Student: How does a binder cover a patch of phenylalanines while also accommodating the arginines and lysine beside it? That is the problem at this site on an Aspergillus protein kinase domain-containing protein.

The target sequence is MEQVQQDNQYQLLLELFLSEETLDVKLTSDSSIIDPEQVVHQEPVLKRFVGYEDKIKQPEFIGKGQQGFVFKFKHNERDLCLKLFYEYTAPYSEEEVAFISPFGCEARAFARLCDLHENGRWAVQCHGWMYLTDSQLHQLREVSGPVRNDPNWYRAHWAIVKDFIADEPPSRHDKKFQNILTNFYIPKRGHILPRDVKKDNYRGDRIVDLGCTITFPFSRRYARSKQFFDFFNDLDKHQLCRWDM

The starting minibinder is SELEEVIAELDAIIKDVQTKKLTKEQLEDHLAGLKALGYRILDTIEELDAILEADPDGEDADAYRAELEQADNAKDRIFLAIMDVSDMISMQ

Structure prediction before any mutation:
Amino acid sequence: MEQVQQDNQYQLLLELFLSEETLDVKLTSDSSIIDPEQVVHQEPVLKRFVGYEDKIKQPEFIGKGQQGFVFKFKHNERDLCLKLFYEYTAPYSEEEVAFISPFGCEARAFARLCDLHENGRWAVQCHGWMYLTDSQLHQLREVSGPVRNDPNWYRAHWAIVKDFIADEPPSRHDKKFQNILTNFYIPKRGHILPRDVKKDNYRGDRIVDLGCTITFPFSRRYARSKQFFDFFNDLDKHQLCRWDM
Amino acid sequence: SELEEVIAELDAIIKDVQTKKLTKEQLEDHLAGLKALGYRILDTIEELDAILEADPDGEDADAYRAELEQADNAKDRIFLAIMDVSDMISMQ
Repeated sequence: MEQVQQDNQYQLLLELFLSEETLDVKLTSDSSIIDPEQVVHQEPVLKRFVGYEDKIKQPEFIGKGQQGFVFKFKHNERDLCLKLFYEYTAPYSEEEVAFISPFGCEARAFARLCDLHENGRWAVQCHGWMYLTDSQLHQLREVSGPVRNDPNWYRAHWAIVKDFIADEPPSRHDKKFQNILTNFYIPKRGHILPRDVKKDNYRGDRIVDLGCTITFPFSRRYARSKQFFDFFNDLDKHQLCRWDM
Repeated sequence: SELEEVIAELDAIIKDVQTKKLTKEQLEDHLAGLKALGYRILDTIEELDAILEADPDGEDADAYRAELEQADNAKDRIFLAIMDVSDMISMQ
């Protein structure tokens, strides 16, 4: 029962917004000009991190947030960020978890940016999703220091891999802030509604947290519920004018 | 029909927002109206889904699928209008 139920839940997410095909990061950030109308009517589906079977090299605990654990690690001599999400459960139906959960929201937003070949230009560059093995979870838990015994480890299997950016977010008076303002044309083109847009969600001039982002279209199978509409109606807009508050 | 009424009301709100200089209070009234239209369109979609689930190969199934496509399009327009009006309110 448990193994069959776990396999069904894994397969459900693969049917909703994930693909086991590996992500070609170079393609998603090339200089191609993509007509948004060719992309924005399709369900966004995020492809898999190419290193999903590898041992996690040189993992370093970065922090714990409300949505999950964050680690830094090495892949092909690059510093990457691994955001390991707490799994979203009740009160929402399983069909709605994919479109309301932070993992689902972030996966759909990055998938759209990848389809537009805008990966890494507004948001941090995404390298794809992974489902961590017990061995990989053990690696991360062993270096997690103060959160080694956190109860959320029992529900933390899904991750999104992104570039690691060490730079602090700029002040409103920094020239980099103009890049932030200019780059908002990208989510507009992509029918991506950014949420929780604040200084703490930036590193350098890139937003790094898309866990609250709404990405169109809402799947007809999963986004026709009044519960989802209630969630959509509670979205607050974050104003850049409060950046240094 | 209910779908036609929702679309007519939506069109009126969008026209008003696009052609008039509205106060914050007027925009907030339109936002409330758009949210009400959202619940009405979701009821319509639920009814159409139930009809098609019960008889997916019926004589009228293609007509119901076309109506459902219209309803889904209206739903998307309502969601986008809510975001646009919310942005306009926040700029006041």

Tutor: It begins with F79, I82 and M83 on helix 3 against the greasy patch, while D43, D49 and D72 pair with the positive charges. The binder has 92 residues, so any higher number here belongs to the target. Every structure and binding outcome is computed, not measured. Each design is compared with the reference, the best so far.

Student: What happens with D49N and L80P?

Tutor: The design is predicted to bind much more weakly. Asparagine lacks the charge behind D49's salt bridge to target R224, and proline probably distorts helix 3 where L80 meets F216. The variant cannot be placed reliably, so these explanations are inferences.

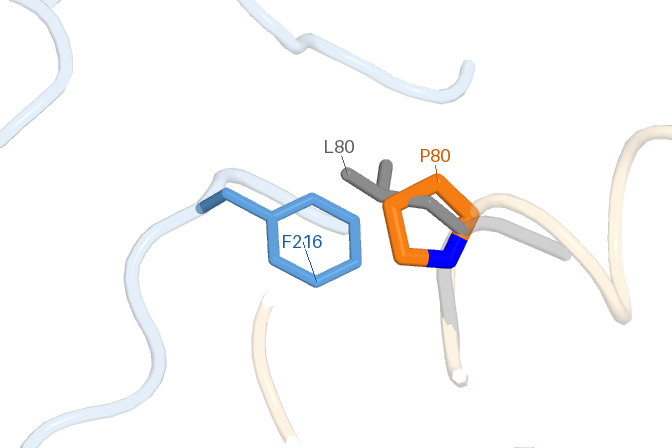
L80P is overlaid on the reference pose near target F216, with the old side chain gray, the new one orange and the target blue. Throughout, dashed lines are the polar contacts of just the one model drawn; the description keeps to bonds found in a majority of the models.

Student: And G38L with L80Y?

Tutor: Predicted binding is far weaker, with no dependable pose. G38 on helix 2 grazes target F229, so leucine may lack room there, while tyrosine may fit against F216 less well than L80 does.

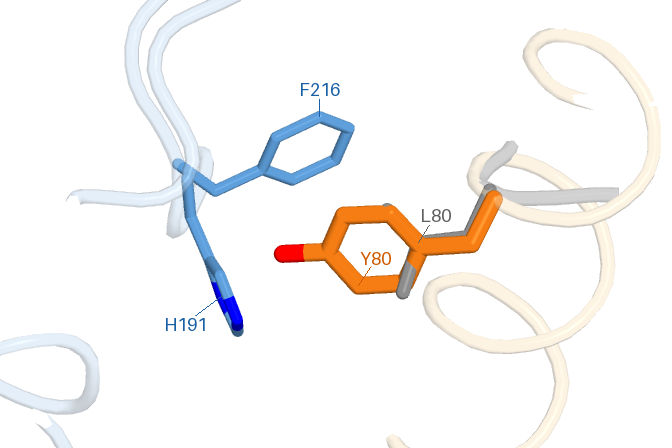
L80Y is laid onto the reference pose beside target H191 and F216.

Student: What about G38F and F79Y?

Tutor: This design is also expected to bind much more weakly. F79 nestles among target F216, F218, F229 and F232, where an added hydroxyl could be buried without a partner. Bulk at 38 could also be responsible, and the new arrangement is uncertain.

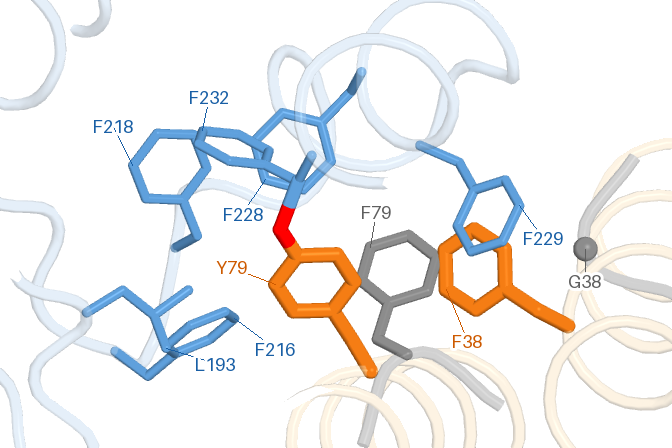
F79Y and G38F appear with target residues including F216, F218, F229 and F232.

Student: How do F79L and S90A fare?

Tutor: Computed binding is far weaker, and the pose is unreliable. S90 has no lasting target contact, so suspicion falls on 79: leucine remains greasy but probably fills the aromatic cluster less completely.

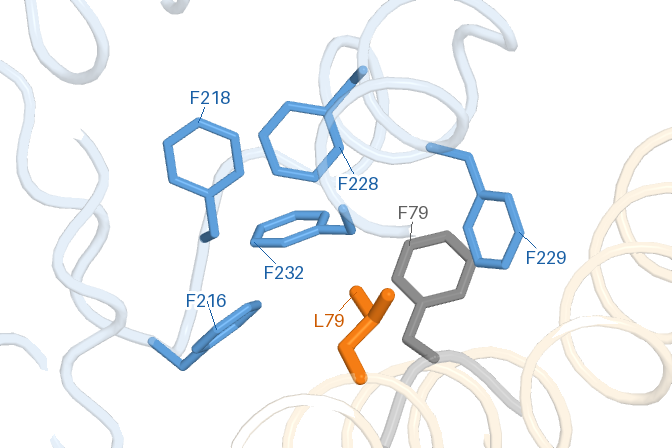
F79L is shown among target F216, F218, F228, F229 and F232.

Student: What do G38P and D87Y do?

Tutor: The design is predicted to bind more weakly. G38 only brushes target F229, D87 has no steady partner, and the new contacts are unknown, so contacts explain little. Proline may disturb helix 2.

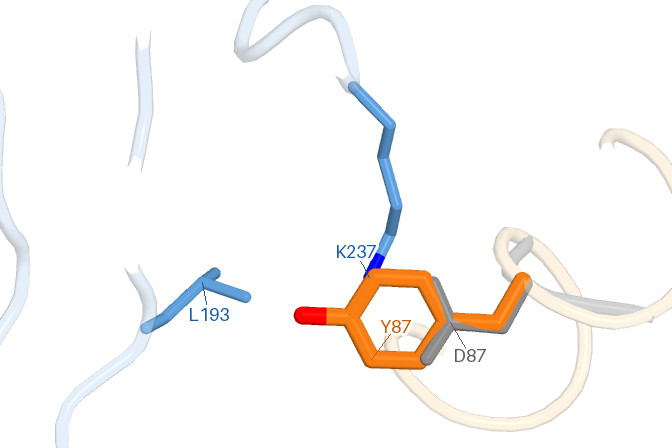
D87Y is superimposed on the reference pose near target L193 and K237.

Student: And D72K with F79K?

Tutor: Much weaker binding is predicted. No clear pose emerges, but reversing D72's charge plausibly repels its salt-bridge partners, target R220 and R224. Lysine at 79 would also bring a charge among phenylalanines.

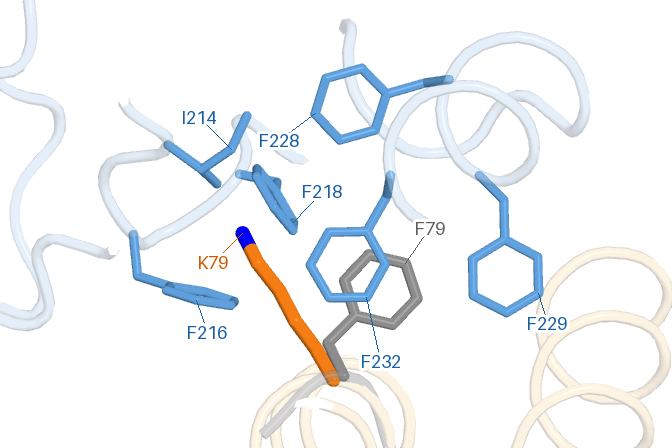
F79K is overlaid on the reference pose amid target residues including F216, F218, F229 and F232.

Student: What comes of D43L and L80F?

Tutor: The design is modelled to bind far more weakly, without a settled placement. Leucine cannot keep D43's salt bridge to target K226, and a ring at 80 may sit awkwardly against F216.

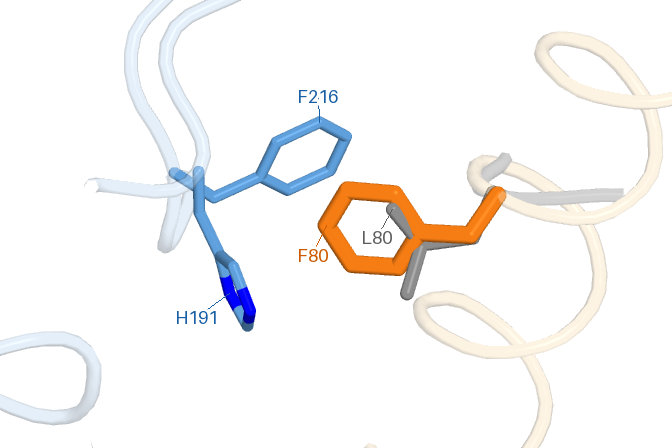
L80F is placed on the reference pose with target H191 and F216.

Student: How about K35G and I82K?

Tutor: Expected binding is much weaker, and the new contacts are uncertain. Glycine removes the side chain resting on target N233 and may loosen helix 2. Lysine introduces charge where I82 covers F229 and F232.

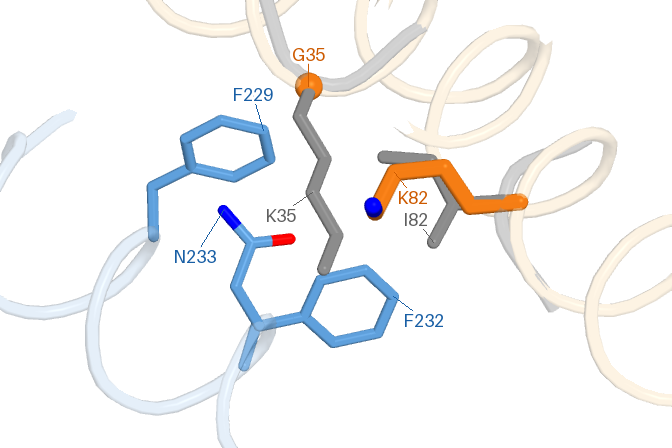
I82K and K35G are overlaid on the reference pose near target F229, F232 and N233.

Student: And K35F with D43Q?

Tutor: This design is predicted to bind more weakly. Glutamine stays polar but gives up D43's charge pairing with target K226, and phenylalanine may suit polar N233 less than K35 does. Without a trustworthy pose, both remain possibilities.

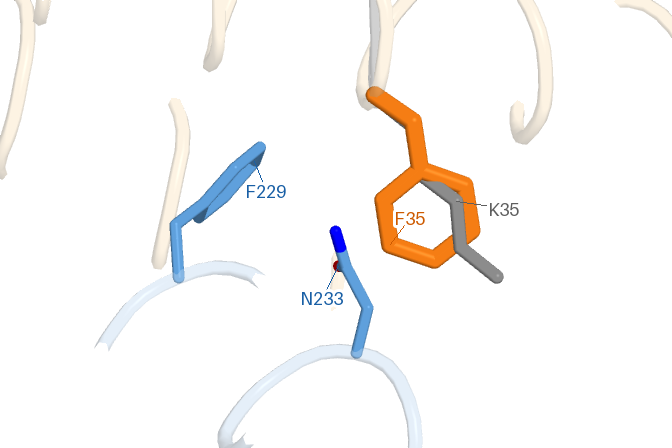
K35F is laid onto the reference pose beside target F229 and N233.

Student: What follows from K75G and I82Y?

Tutor: Modelled binding is far weaker, with the placement unresolved. K75 only skims target F218 and A223, but glycine could destabilize helix 3. Tyrosine may be too large for I82's seat on F229 and F232.

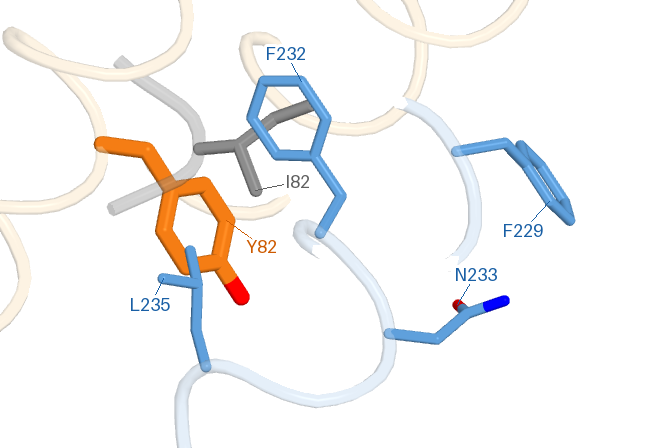
I82Y appears with target F229, F232, N233 and L235.

Student: What about G38M and Y39Q?

Tutor: The design is expected to bind much more weakly. Y39 lies against target F229 and hydrogen-bonds to D230, a double role glutamine probably cannot fill. Methionine at 38 might crowd F229, though no reliable pose confirms this.

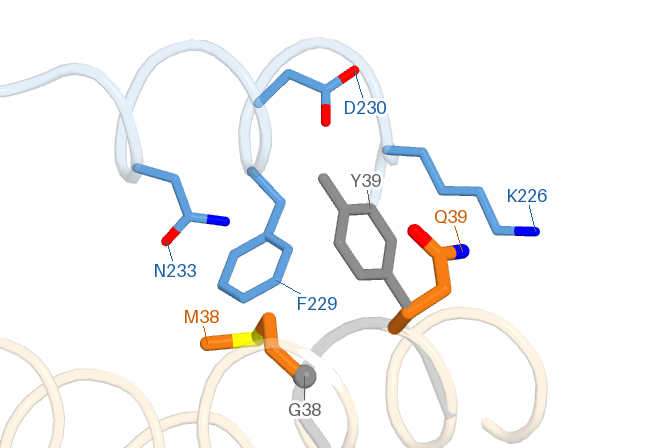
Y39Q and G38M are superimposed on the reference pose with target K226, F229, D230 and N233.

Student: And F79R with M83F?

Tutor: Far weaker binding is predicted, and the geometry is uncertain. Arginine likely pays heavily to shed water in F79's aromatic pocket. A rigid ring may also follow target L193, F216 and F232 less closely than flexible M83.

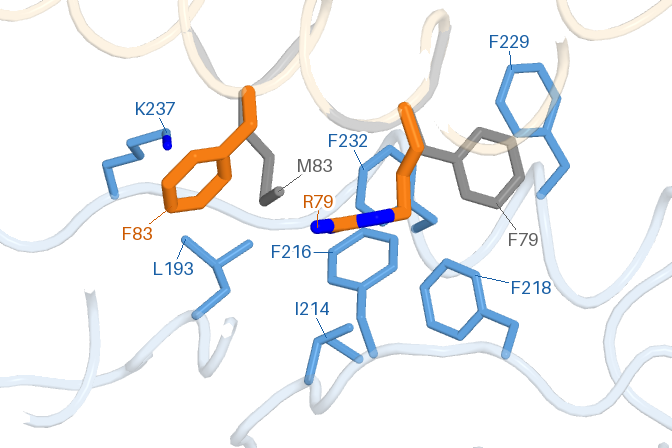
F79R and M83F are overlaid on the reference pose among target residues including L193, F216, F229 and F232.

Student: How do K75M and M83A fare?

Tutor: This design is predicted to bind much more tightly and becomes the reference. Where K75 hardly reaches the target, M75 presses against F229, suggesting that an uncharged chain suits the patch's edge. A83 keeps L193 but loses F216 and F232. Elsewhere, binder E46 gains a salt bridge to K226, D72 a backbone hydrogen bond to R220, and D76 contact with F216. This comparison cannot separate the two edits.

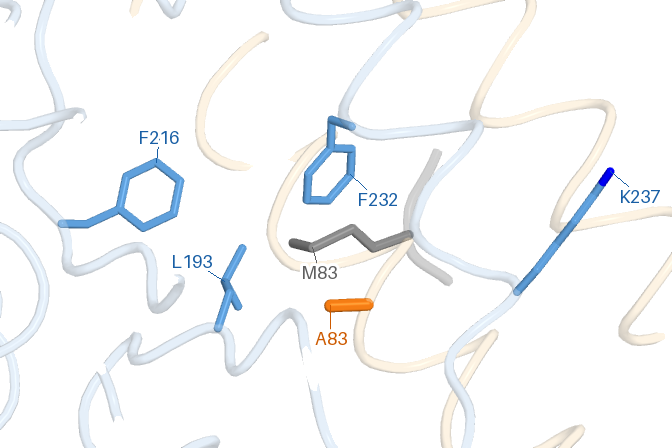
M83A is shown with target L193, F216, F232 and K237.

Student: What do L68Q and M91Y do?

Tutor: Predicted binding is about the same, so neither edit is kept. Y91 rests on target L181 and L240, whereas M91 merely brushes L181, but Q68 loses most of L68's contact with R224. The effects may cancel, or both may be small.

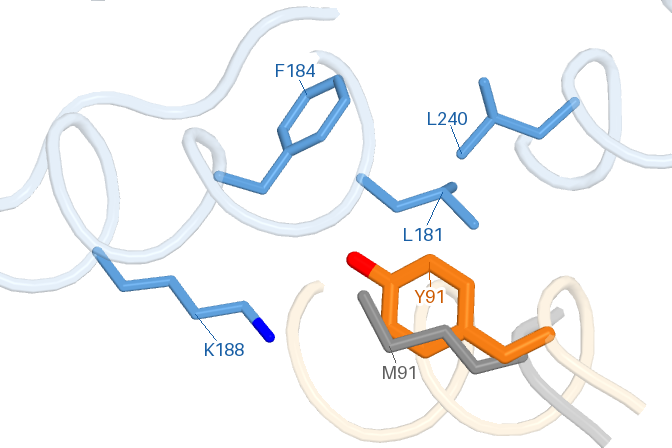
M91Y appears beside target L181, F184, K188 and L240.

Student: And K15E with A83M?

Tutor: The design is predicted to bind more tightly and becomes the reference, retaining M75. Restored M83 reaches target H191, F216 and F232 as well as L193, and binder F79 gains F218. Meanwhile, D72's backbone hydrogen bond and D76's salt bridge to R220 disappear, as does L80's contact with L193. Fuller packing at 83 is the likeliest explanation, since position 15 on helix 1 has no steady target contact either way, although its charge reversal could contribute.

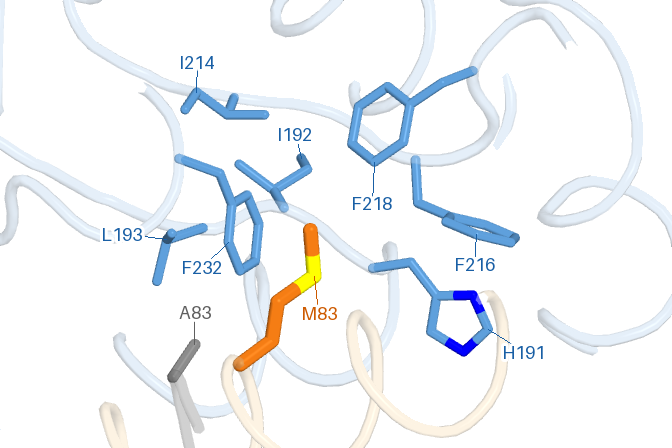
A83M is shown among target residues including H191, L193, F216 and F232.

Student: Which design is best overall?

Tutor: That latest one, which is predicted to bind much more tightly than the start and differs from it only by K15E and K75M.

Its sequence is SELEEVIAELDAIIEDVQTKKLTKEQLEDHLAGLKALGYRILDTIEELDAILEADPDGEDADAYRAELEQADNAMDRIFLAIMDVSDMISMQ

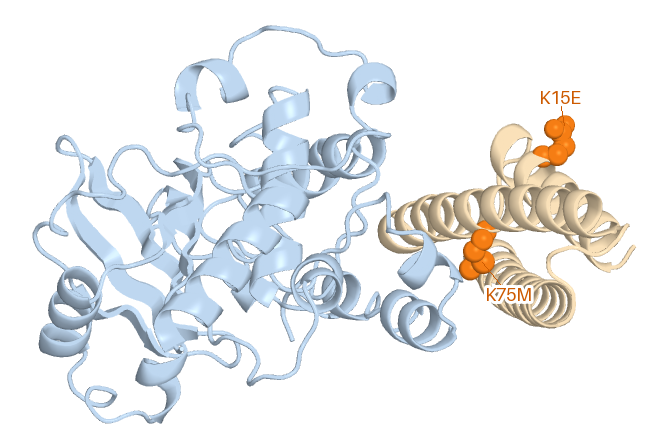
The final complex shows the target in pale blue and the binder in pale orange, with K15E and K75M as orange spheres.

Student: So what does this target want from a binder?

Tutor: The predictions favor a hydrophobic face on helix 3: phenylalanine at 79 within the aromatic cluster, aliphatic L80 and I82 beside it, and flexible methionines at 75 and 83. Around that core, they favor acids at 43 and 46 facing target K226, at 49 facing R224, and at 72 facing both R220 and R224, with Y39 spanning F229 and D230.

They argue against charge at 79 or 82, other replacements for F79, rings at 80 or 82, loss of those acids, bulk at 38, and new prolines or glycines in the contacting helices. Because the edits come in pairs, each warning about a single position remains an inference.